The target is ribonuclease H from Acidimicrobiales.

Target sequence: MATDGSSIGNPGPSGWAWVCADGRQDWASARHSTNNRMELMAVRELLRSIDDNPLLIQADSQYVIGVFTEWLPVWRGRGMKTSSRKPVENVDLILEIDDLLSERDVEWQWVKGHVGHALNEAADSLARHGAERARTMIEAGFLPTSESDPPRQTQR

Starting minibinder sequence: RTYTAEDIERFIRILRRRIETADPEERRSFEIIIENAGTLRGLTLEDARARAAEILAAQDANSGLFAIRAALREVLQ

In silico complex, binder last:
């Protein structure tokens, strides 16, 4: 299973996606978010939508993989604060994902982007589609450039 | 073992060499970490790696993390 996120600008119009080899997939837009936050959103929505176990998550984000394989214990030991006593970035999504992971047998695989991995390319394409859709809506004057939308469920 | 000022200087030199072959996103990450490398002084390996990740996440930088992680370990060798 592959996940990806994309943004146009940082922050800016953005999207996330997940794709499974068996054809299951989902994606959505956000009006104003970041690459890292969209990468996390894709993982959360995959875990909420898919009951498969064990689960292999393939991501091209060293940030996502580093969070859940290395840094989270350090941050939990500090009450989810950085060493400068500020909240860890994206703490809301990180904690929610960690709770979802606690009942799953998940393996992480880093894949280098742009090397032709079929599932990674499919997830990237959908995430970019989501970001472009958000940009088009903003350029047409329908929505402000802010992260004001609630998360969307487009699962079938 | 915690990072001394001399350890931080060695770490910066490693990253500056890696910038010469880095893609633009990795270069951005290395430059951010070099600018903030003094804040790693006095930390253990585990805490320094987490702080580097915190610094990059605050700027939505997500390339070069594994190389920075490896460089921090290399300095202690």
């Amino acid at each position: 299973m592959a996940t990806d996120g994309s943004s146009i600008g940082n922050p800016g119009p953005s999207g996330w996606a997940w794709v499974c080899a068996d054809g299951r997939q989902d994606w959505a837009s956000a009006r104003h978010s970041t690459n890292n936050r969209m990468e996390l959103m894709a993982v959360r929505e995959l875990l909420r939508s898919i009951d498969d176990n064990p689960l292999l998550i393939q991501a091209d984000s060293q940030y996502v993989i580093g969070v859940f394989t290395e840094w989270l214990p350090v941050w939990r030991g500090r009450g989810m604060k950085t060493s400068s006593r500020k909240p860890v970035e994206n703490v809301d999504l990180i904690l929610e994902i960690d709770d979802l992971l606690s009942e799953r047998d998940v393996e992480w695989q880093w894949v280098k982007g742009h090397v032709g991995h079929a599932l990674n390319e499919a997830a990237d394409s959908l995430a970019r589609h989501g970001a472009e859709r958000a940009r088009t809506m903003i350029e047409a004057g329908f929505l402000p450039t802010s992260e004001s939308d609630p998360p969307r469920q487009t699962q079938r | 073992r915690t990072y001394t000022a001399e350890d931080i200087e060695r770490f910066i030199r490693i990253l500056r060499r890696r910038i010469e072959t880095a893609d633009p996103e990795e270069r951005r990450s290395f430059e951010i970490i070099i600018e903030n490398a003094g804040t790693l002084r006095g930390l253990t390996l585990e805490d320094a790696r987490a702080r580097a990740a915190e610094i990059l996440a605050a700027q939505d930088a997500n390339s070069g993390l594994f190389a920075i992680r490896a460089a921090l370990r290399e300095v202690l060798q």

Every structure and every effect on binding described here is computed, not measured.

## Mutant 1: position 49

Problem: What does lysine in place of Arg49 do in the binder's third helix?

Solution: It is predicted to weaken binding greatly, so the starting design remains the template, the best design so far. Arg49 forms a salt bridge with the target's Glu70, and the mutant cannot be placed reliably. Lysine keeps the charge, so arginine's longer reach or broader tip may matter.

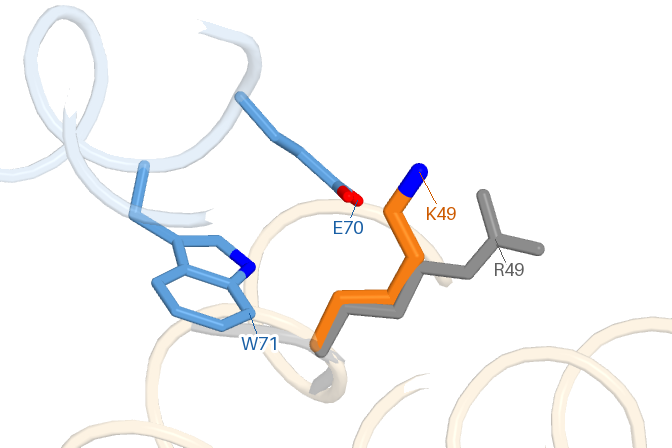
Lysine (orange) in place of Arg49 (gray), overlaid on the template's pose, with target Glu70 and Trp71 (blue). Throughout, dashed lines are the polar contacts of just the one model drawn; the discussion ignores those that don't recur across predictions.

## Mutant 2: positions 46 and 47

Problem: How does helix 3 take arginine in place of Glu46 together with glycine in place of Asp47?

Solution: Predicted affinity is lower, and the pair is dropped. In the template, Glu46 rests against target Val74 and Asp47 forms a salt bridge with target Arg78. The mutant's binding mode is uncertain. A lost bridge, added positive charge or a helix loosened by glycine could each contribute.

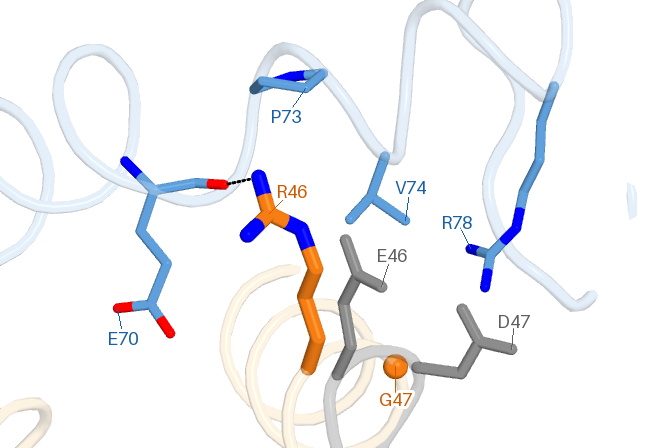
Arginine in place of Glu46 and glycine in place of Asp47, with target Val74 and Arg78.

## Mutant 3: position 13

Problem: Does glutamate in place of Arg13, in helix 1, make a difference?

Solution: Predicted binding is about the same, and the template stays. Neither side chain keeps contact with the target, which probably explains why reversing the charge is tolerated.

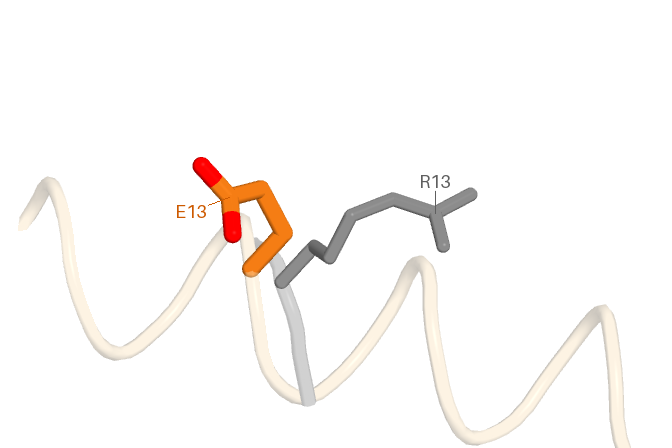
Glutamate in place of Arg13, with no target residue near enough to draw.

## Mutant 4: position 66

Problem: What follows from serine in place of Phe66, in helix 4?

Solution: The mutation is predicted to destabilize the complex severely, so Phe66 stays. It lies against the target's Gln62 and Trp110, and its backbone hydrogen-bonds to Gln62. No dependable arrangement emerges with serine, which is probably too small and polar to replace the ring.

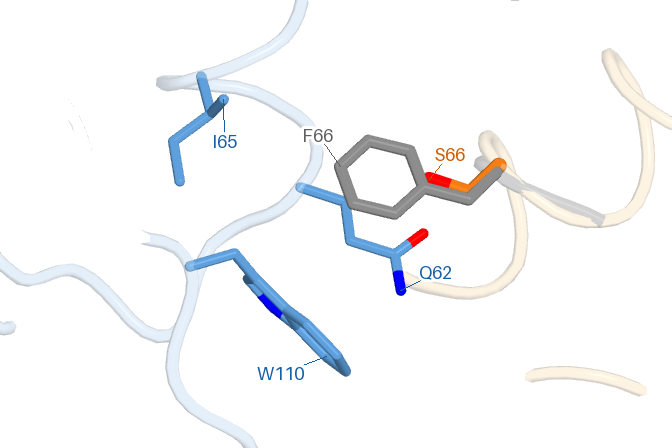
Serine in place of Phe66, overlaid on the template's pose, with target Gln62, Ile65 and Trp110.

## Mutant 5: position 51

Problem: How does histidine in place of Arg51, in helix 3, fare?

Solution: It comes out ahead in the prediction and becomes the template. Both residues hydrogen-bond to the target's Ser83, so the contacts do not explain the gain. Perhaps the shorter histidine gives up less freedom of movement to make that bond.

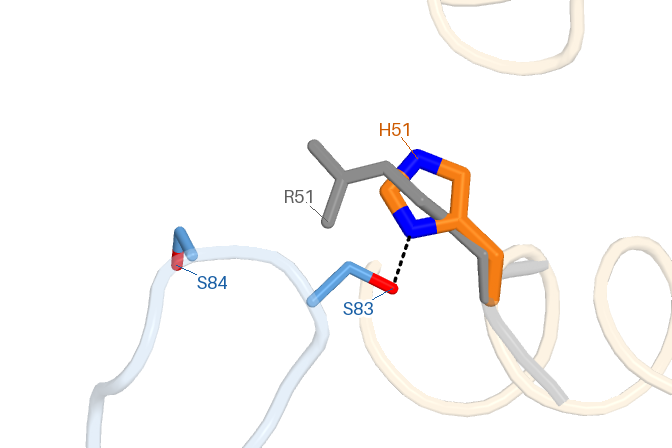
Histidine in place of Arg51, with target Ser83 and Ser84.

## Mutant 6: position 60

Problem: What happens with asparagine in place of Asp60, in the loop between helices 3 and 4?

Solution: Predicted affinity hardly moves, and the template is unchanged. Asp60 nestles among the target's Asn10, Thr34, Asn35 and Asn36, hydrogen-bonding with the asparagines. Asn60 keeps only Asn10 and Thr34 as partners, and binder Ala57 loses touch with target Tyr63. The aspartate's wider network therefore seems dispensable.

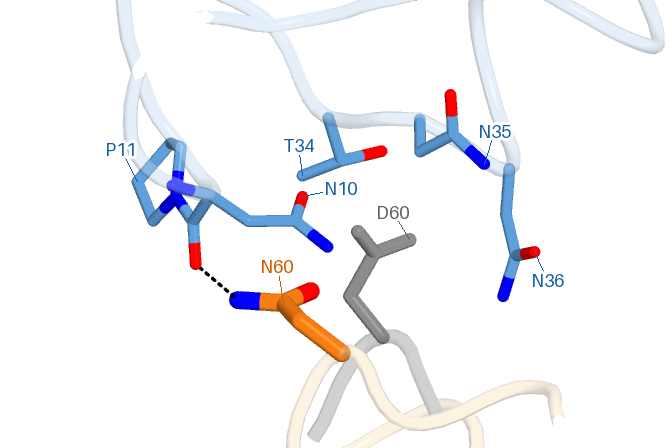
Asparagine in place of Asp60, with target Asn10, Thr34, Asn35 and Asn36.

## Mutant 7: positions 60 and 62

Problem: What if the same loop carries both asparagine in place of Asp60 and threonine in place of Asn62?

Solution: The pair is predicted to strengthen binding greatly, and both enter the template. Asn62 hydrogen-bonds to target Asn36, whereas Thr62 leans on target Asn35, and the backbone of binder Ala61 now bonds to Asn36. Asn60 touches target Thr34 and bonds through its backbone to target Asn10.

Since Asn60 alone changes little, the gain appears to need Thr62, by itself or in partnership. Its branched side chain may settle the loop into a better fit.

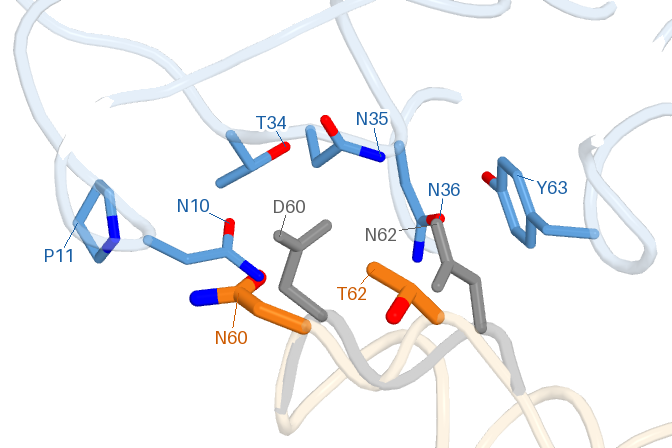
Asparagine in place of Asp60 and threonine in place of Asn62, with target Asn10, Thr34, Asn35 and Asn36.

## Mutant 8: position 18

Problem: What is the effect of lysine in place of Arg18, in helix 1?

Solution: The prediction is roughly a tie, so Arg18 stays. The charge is conserved, and neither residue has a lasting partner on the target.

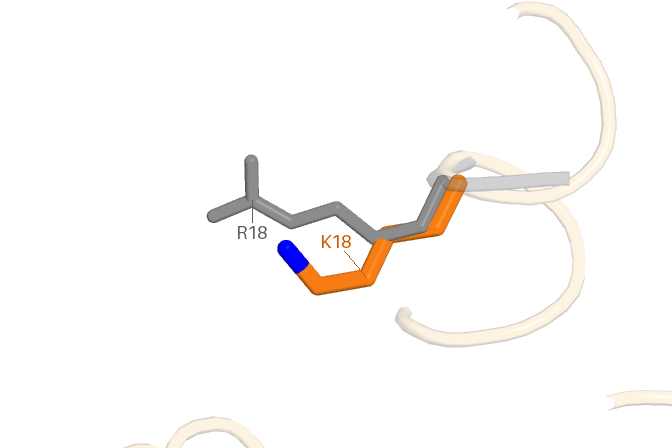
Lysine in place of Arg18, with no target residue within drawing range.

## Mutant 9: position 70

Problem: Does aspartate in place of the binder's Ala70, in helix 4, make a difference?

Solution: Predicted affinity is higher, and Asp70 joins the template. Neither residue consistently touches the target, so the contacts offer no explanation. An indirect effect of the added negative charge is possible.

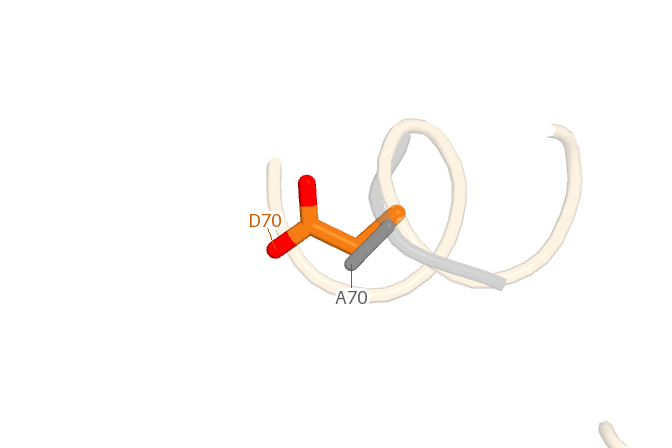
Aspartate in place of Ala70, with no target residue close enough to show.

## Mutant 10: position 47

Problem: How does helix 3 respond to tryptophan in place of Asp47?

Solution: This mutant comes out far behind in the prediction and is discarded. Asp47 pairs with the target's Arg78, while the mutant has no trustworthy placement. Tryptophan cannot make that salt bridge, and its bulk may add to the cost.

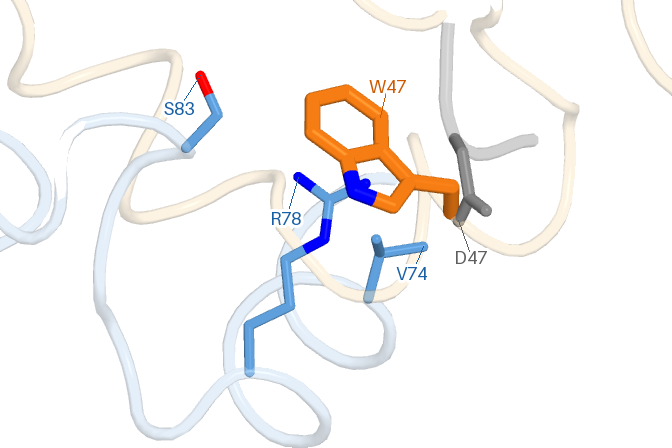
Tryptophan in place of Asp47, overlaid on the template's pose, with target Val74, Arg78 and Ser83.

## Mutant 11: position 54

Problem: What comes of serine in place of Glu54, in helix 3?

Solution: It is predicted to stabilize the complex and is carried forward. Glu54 forms a salt bridge with target Arg78, touches Thr82 and hydrogen-bonds to the backbone of Ser83. Ser54 instead sits against the target's Trp75 and Thr82.

Elsewhere, binder Ala50 gains contact with target Trp71 and Trp75, and binder Leu43 with target Ser83. Binder Glu46 leaves target Val74, and binder His51 loses its hydrogen bond to Ser83. The smaller side chain plausibly lets the helix settle against the tryptophans, outweighing the lost polar contacts.

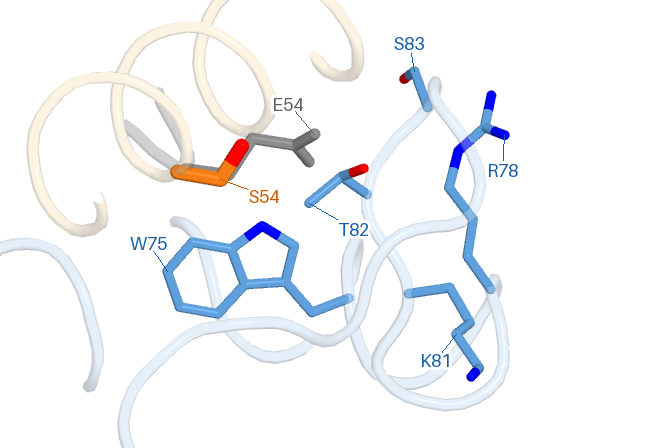
Serine in place of Glu54, with target Trp75, Arg78, Thr82 and Ser83.

## Mutant 12: positions 47 and 69

Problem: What about serine in place of Asp47, in helix 3, plus lysine in place of Arg69, in helix 4?

Solution: Predicted affinity is much lower, and neither is kept. Asp47 and Arg69 form salt bridges with the target's Arg78 and Glu70, respectively. How the mutant would sit is unclear. Serine lacks the charge and lysine shortens the reach, but their effects cannot be separated.

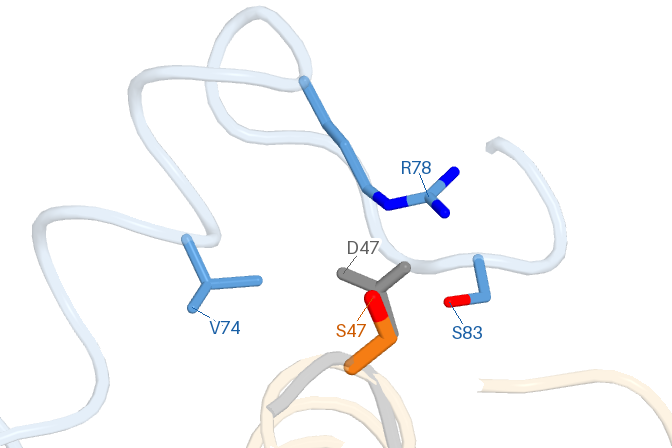
Serine in place of Asp47, overlaid on the template's pose, with target Val74, Arg78 and Ser83.

## Mutant 13: position 49 again

Problem: How does lysine in place of Arg49 fare in helix 3 of the current template?

Solution: Once more it is predicted to weaken binding sharply, so Arg49 stays. This time lysine keeps the salt bridge to target Glu70. Binder Arg73 also bridges to that glutamate, while binder Arg69 loses its packing there. These shifts do not readily explain so large a loss, but charge alone seems insufficient.

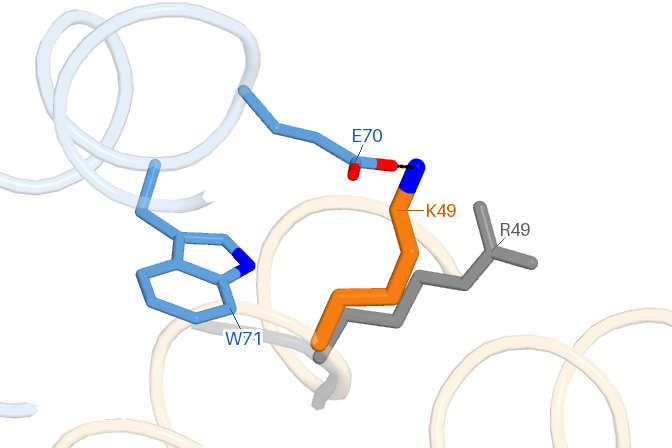
Lysine in place of Arg49, with target Glu70 and Trp71.

## Mutant 14: positions 43 and 47

Problem: What results from alanine in place of Leu43, in the loop before helix 3, with asparagine in place of Asp47?

Solution: Together they are predicted to destabilize the complex greatly, and the template stands. Ala43 loses leucine's contact with target Ser83. Asn47, similar to aspartate in shape but neutral, loses the salt bridge and only grazes the target's Val74, Arg78 and Ser83. Either loss, or both, could be responsible.

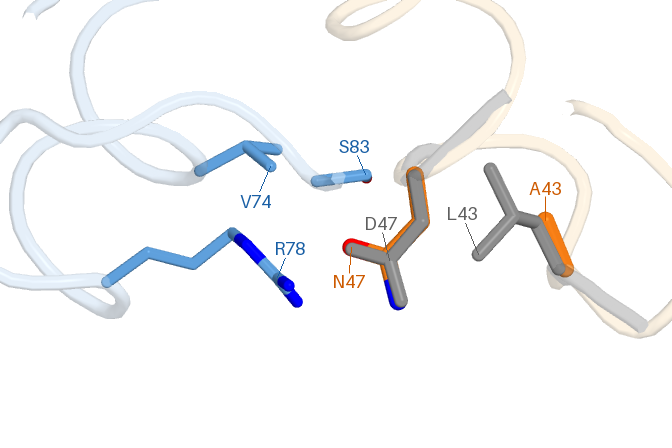
Alanine in place of Leu43 and asparagine in place of Asp47, with target Val74, Arg78 and Ser83.

## Mutant 15: position 51 again

Problem: What does threonine in place of His51 do in helix 3?

Solution: It comes out about level in the prediction, so His51 remains. Histidine rests against target Ser83, while threonine hydrogen-bonds to it. Binder Ser54 meanwhile loses contact with target Thr82, and the changes may offset each other.

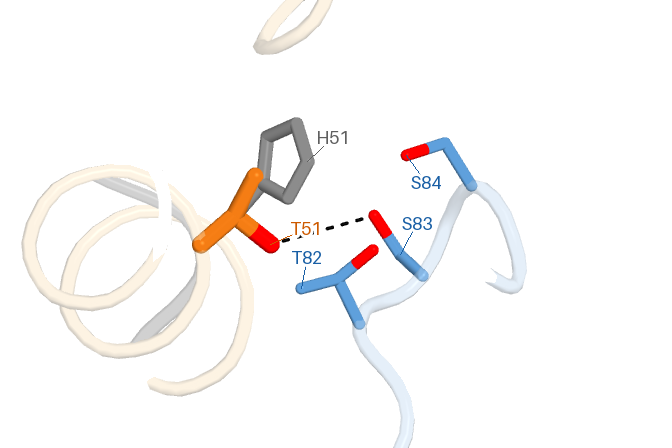
Threonine in place of His51, with target Thr82, Ser83 and Ser84.

## Mutant 16: position 57

Problem: How does arginine in place of Ala57, late in helix 3, turn out?

Solution: Predicted affinity is far lower, and alanine is retained. Ala57 fits against the target's Tyr63 and Glu89. Although arginine could in principle pair with that glutamate, the mutant finds no convincing fit, suggesting too little room for a long side chain.

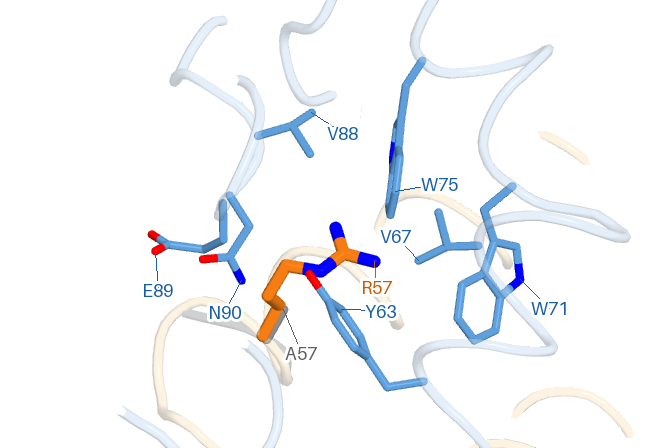
Arginine in place of Ala57, overlaid on the template's pose, with target Tyr63, Trp71, Trp75 and Glu89.

## Mutant 17: position 50

Problem: What happens with proline in place of Ala50, within helix 3?

Solution: The mutant falls far behind in the prediction and is set aside. Like alanine, proline touches the target's Trp71, Val74 and Trp75, but the backbone hydrogen bond to Trp75 disappears. Binder Ser54 and Ala57 also lose contact with target Trp75 and Tyr63, respectively. Proline probably distorts the helix, spreading the disruption along it.

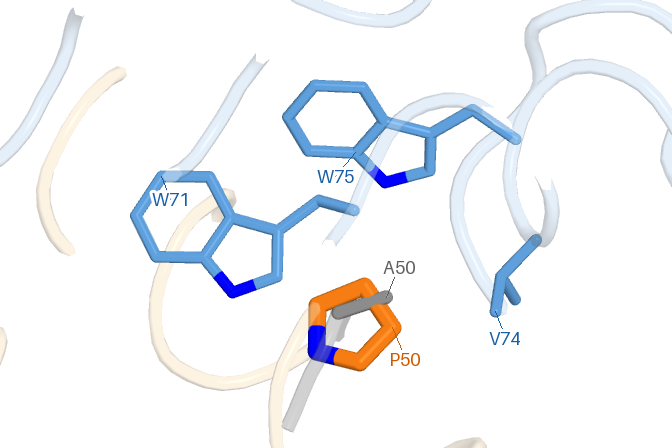
Proline in place of Ala50, with target Trp71, Val74 and Trp75.

## The resulting design

The best design overall is mutant 11, whose predicted affinity is far higher than the starting design's. It carries His51, Ser54, Asn60, Thr62 and Asp70, and its interface is modelled with confidence.

Final sequence: RTYTAEDIERFIRILRRRIETADPEERRSFEIIIENAGTLRGLTLEDARAHAASILAAQNATSGLFAIRDALREVLQ

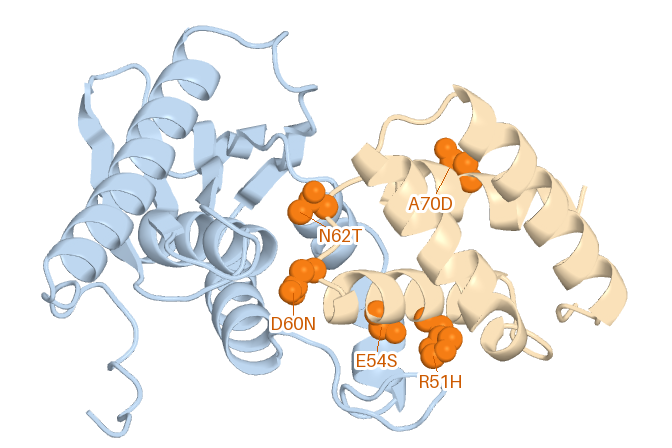
The final complex, with the target pale blue, the binder pale orange and the side chains that differ from the start as orange spheres.

## What this target wants

The predictions favor small side chains where binder helix 3 meets the target's aromatic residues: Ala50, Ala53 and Ser54 against the Trp71 and Trp75 patch, and Ala57 against Tyr63. Helix 4 supplies larger hydrophobic ones, with Leu65 against target Tyr63 and Trp71, and Phe66 against target Gln62, Ile65 and Trp110. Ala53 and Leu65 are never varied, so their roles rest on contacts alone.

Around this core, the predictions favor a negative charge at binder position 47 for target Arg78, and arginine at 49, and possibly 69, for target Glu70. In the binder's loop, they prefer Thr62 alongside Asn60, facing the target's Asn10, Thr34 and Asn35. Position 51 accepts histidine or threonine beside target Ser83.

They argue against lysine at 49, serine at 66, a long side chain at 57 and proline at 50, and every mutant lacking Asp47 comes out behind. Not every salt bridge needs preserving, however: at binder position 54, predicted binding is stronger with a small serine than with a bridging glutamate.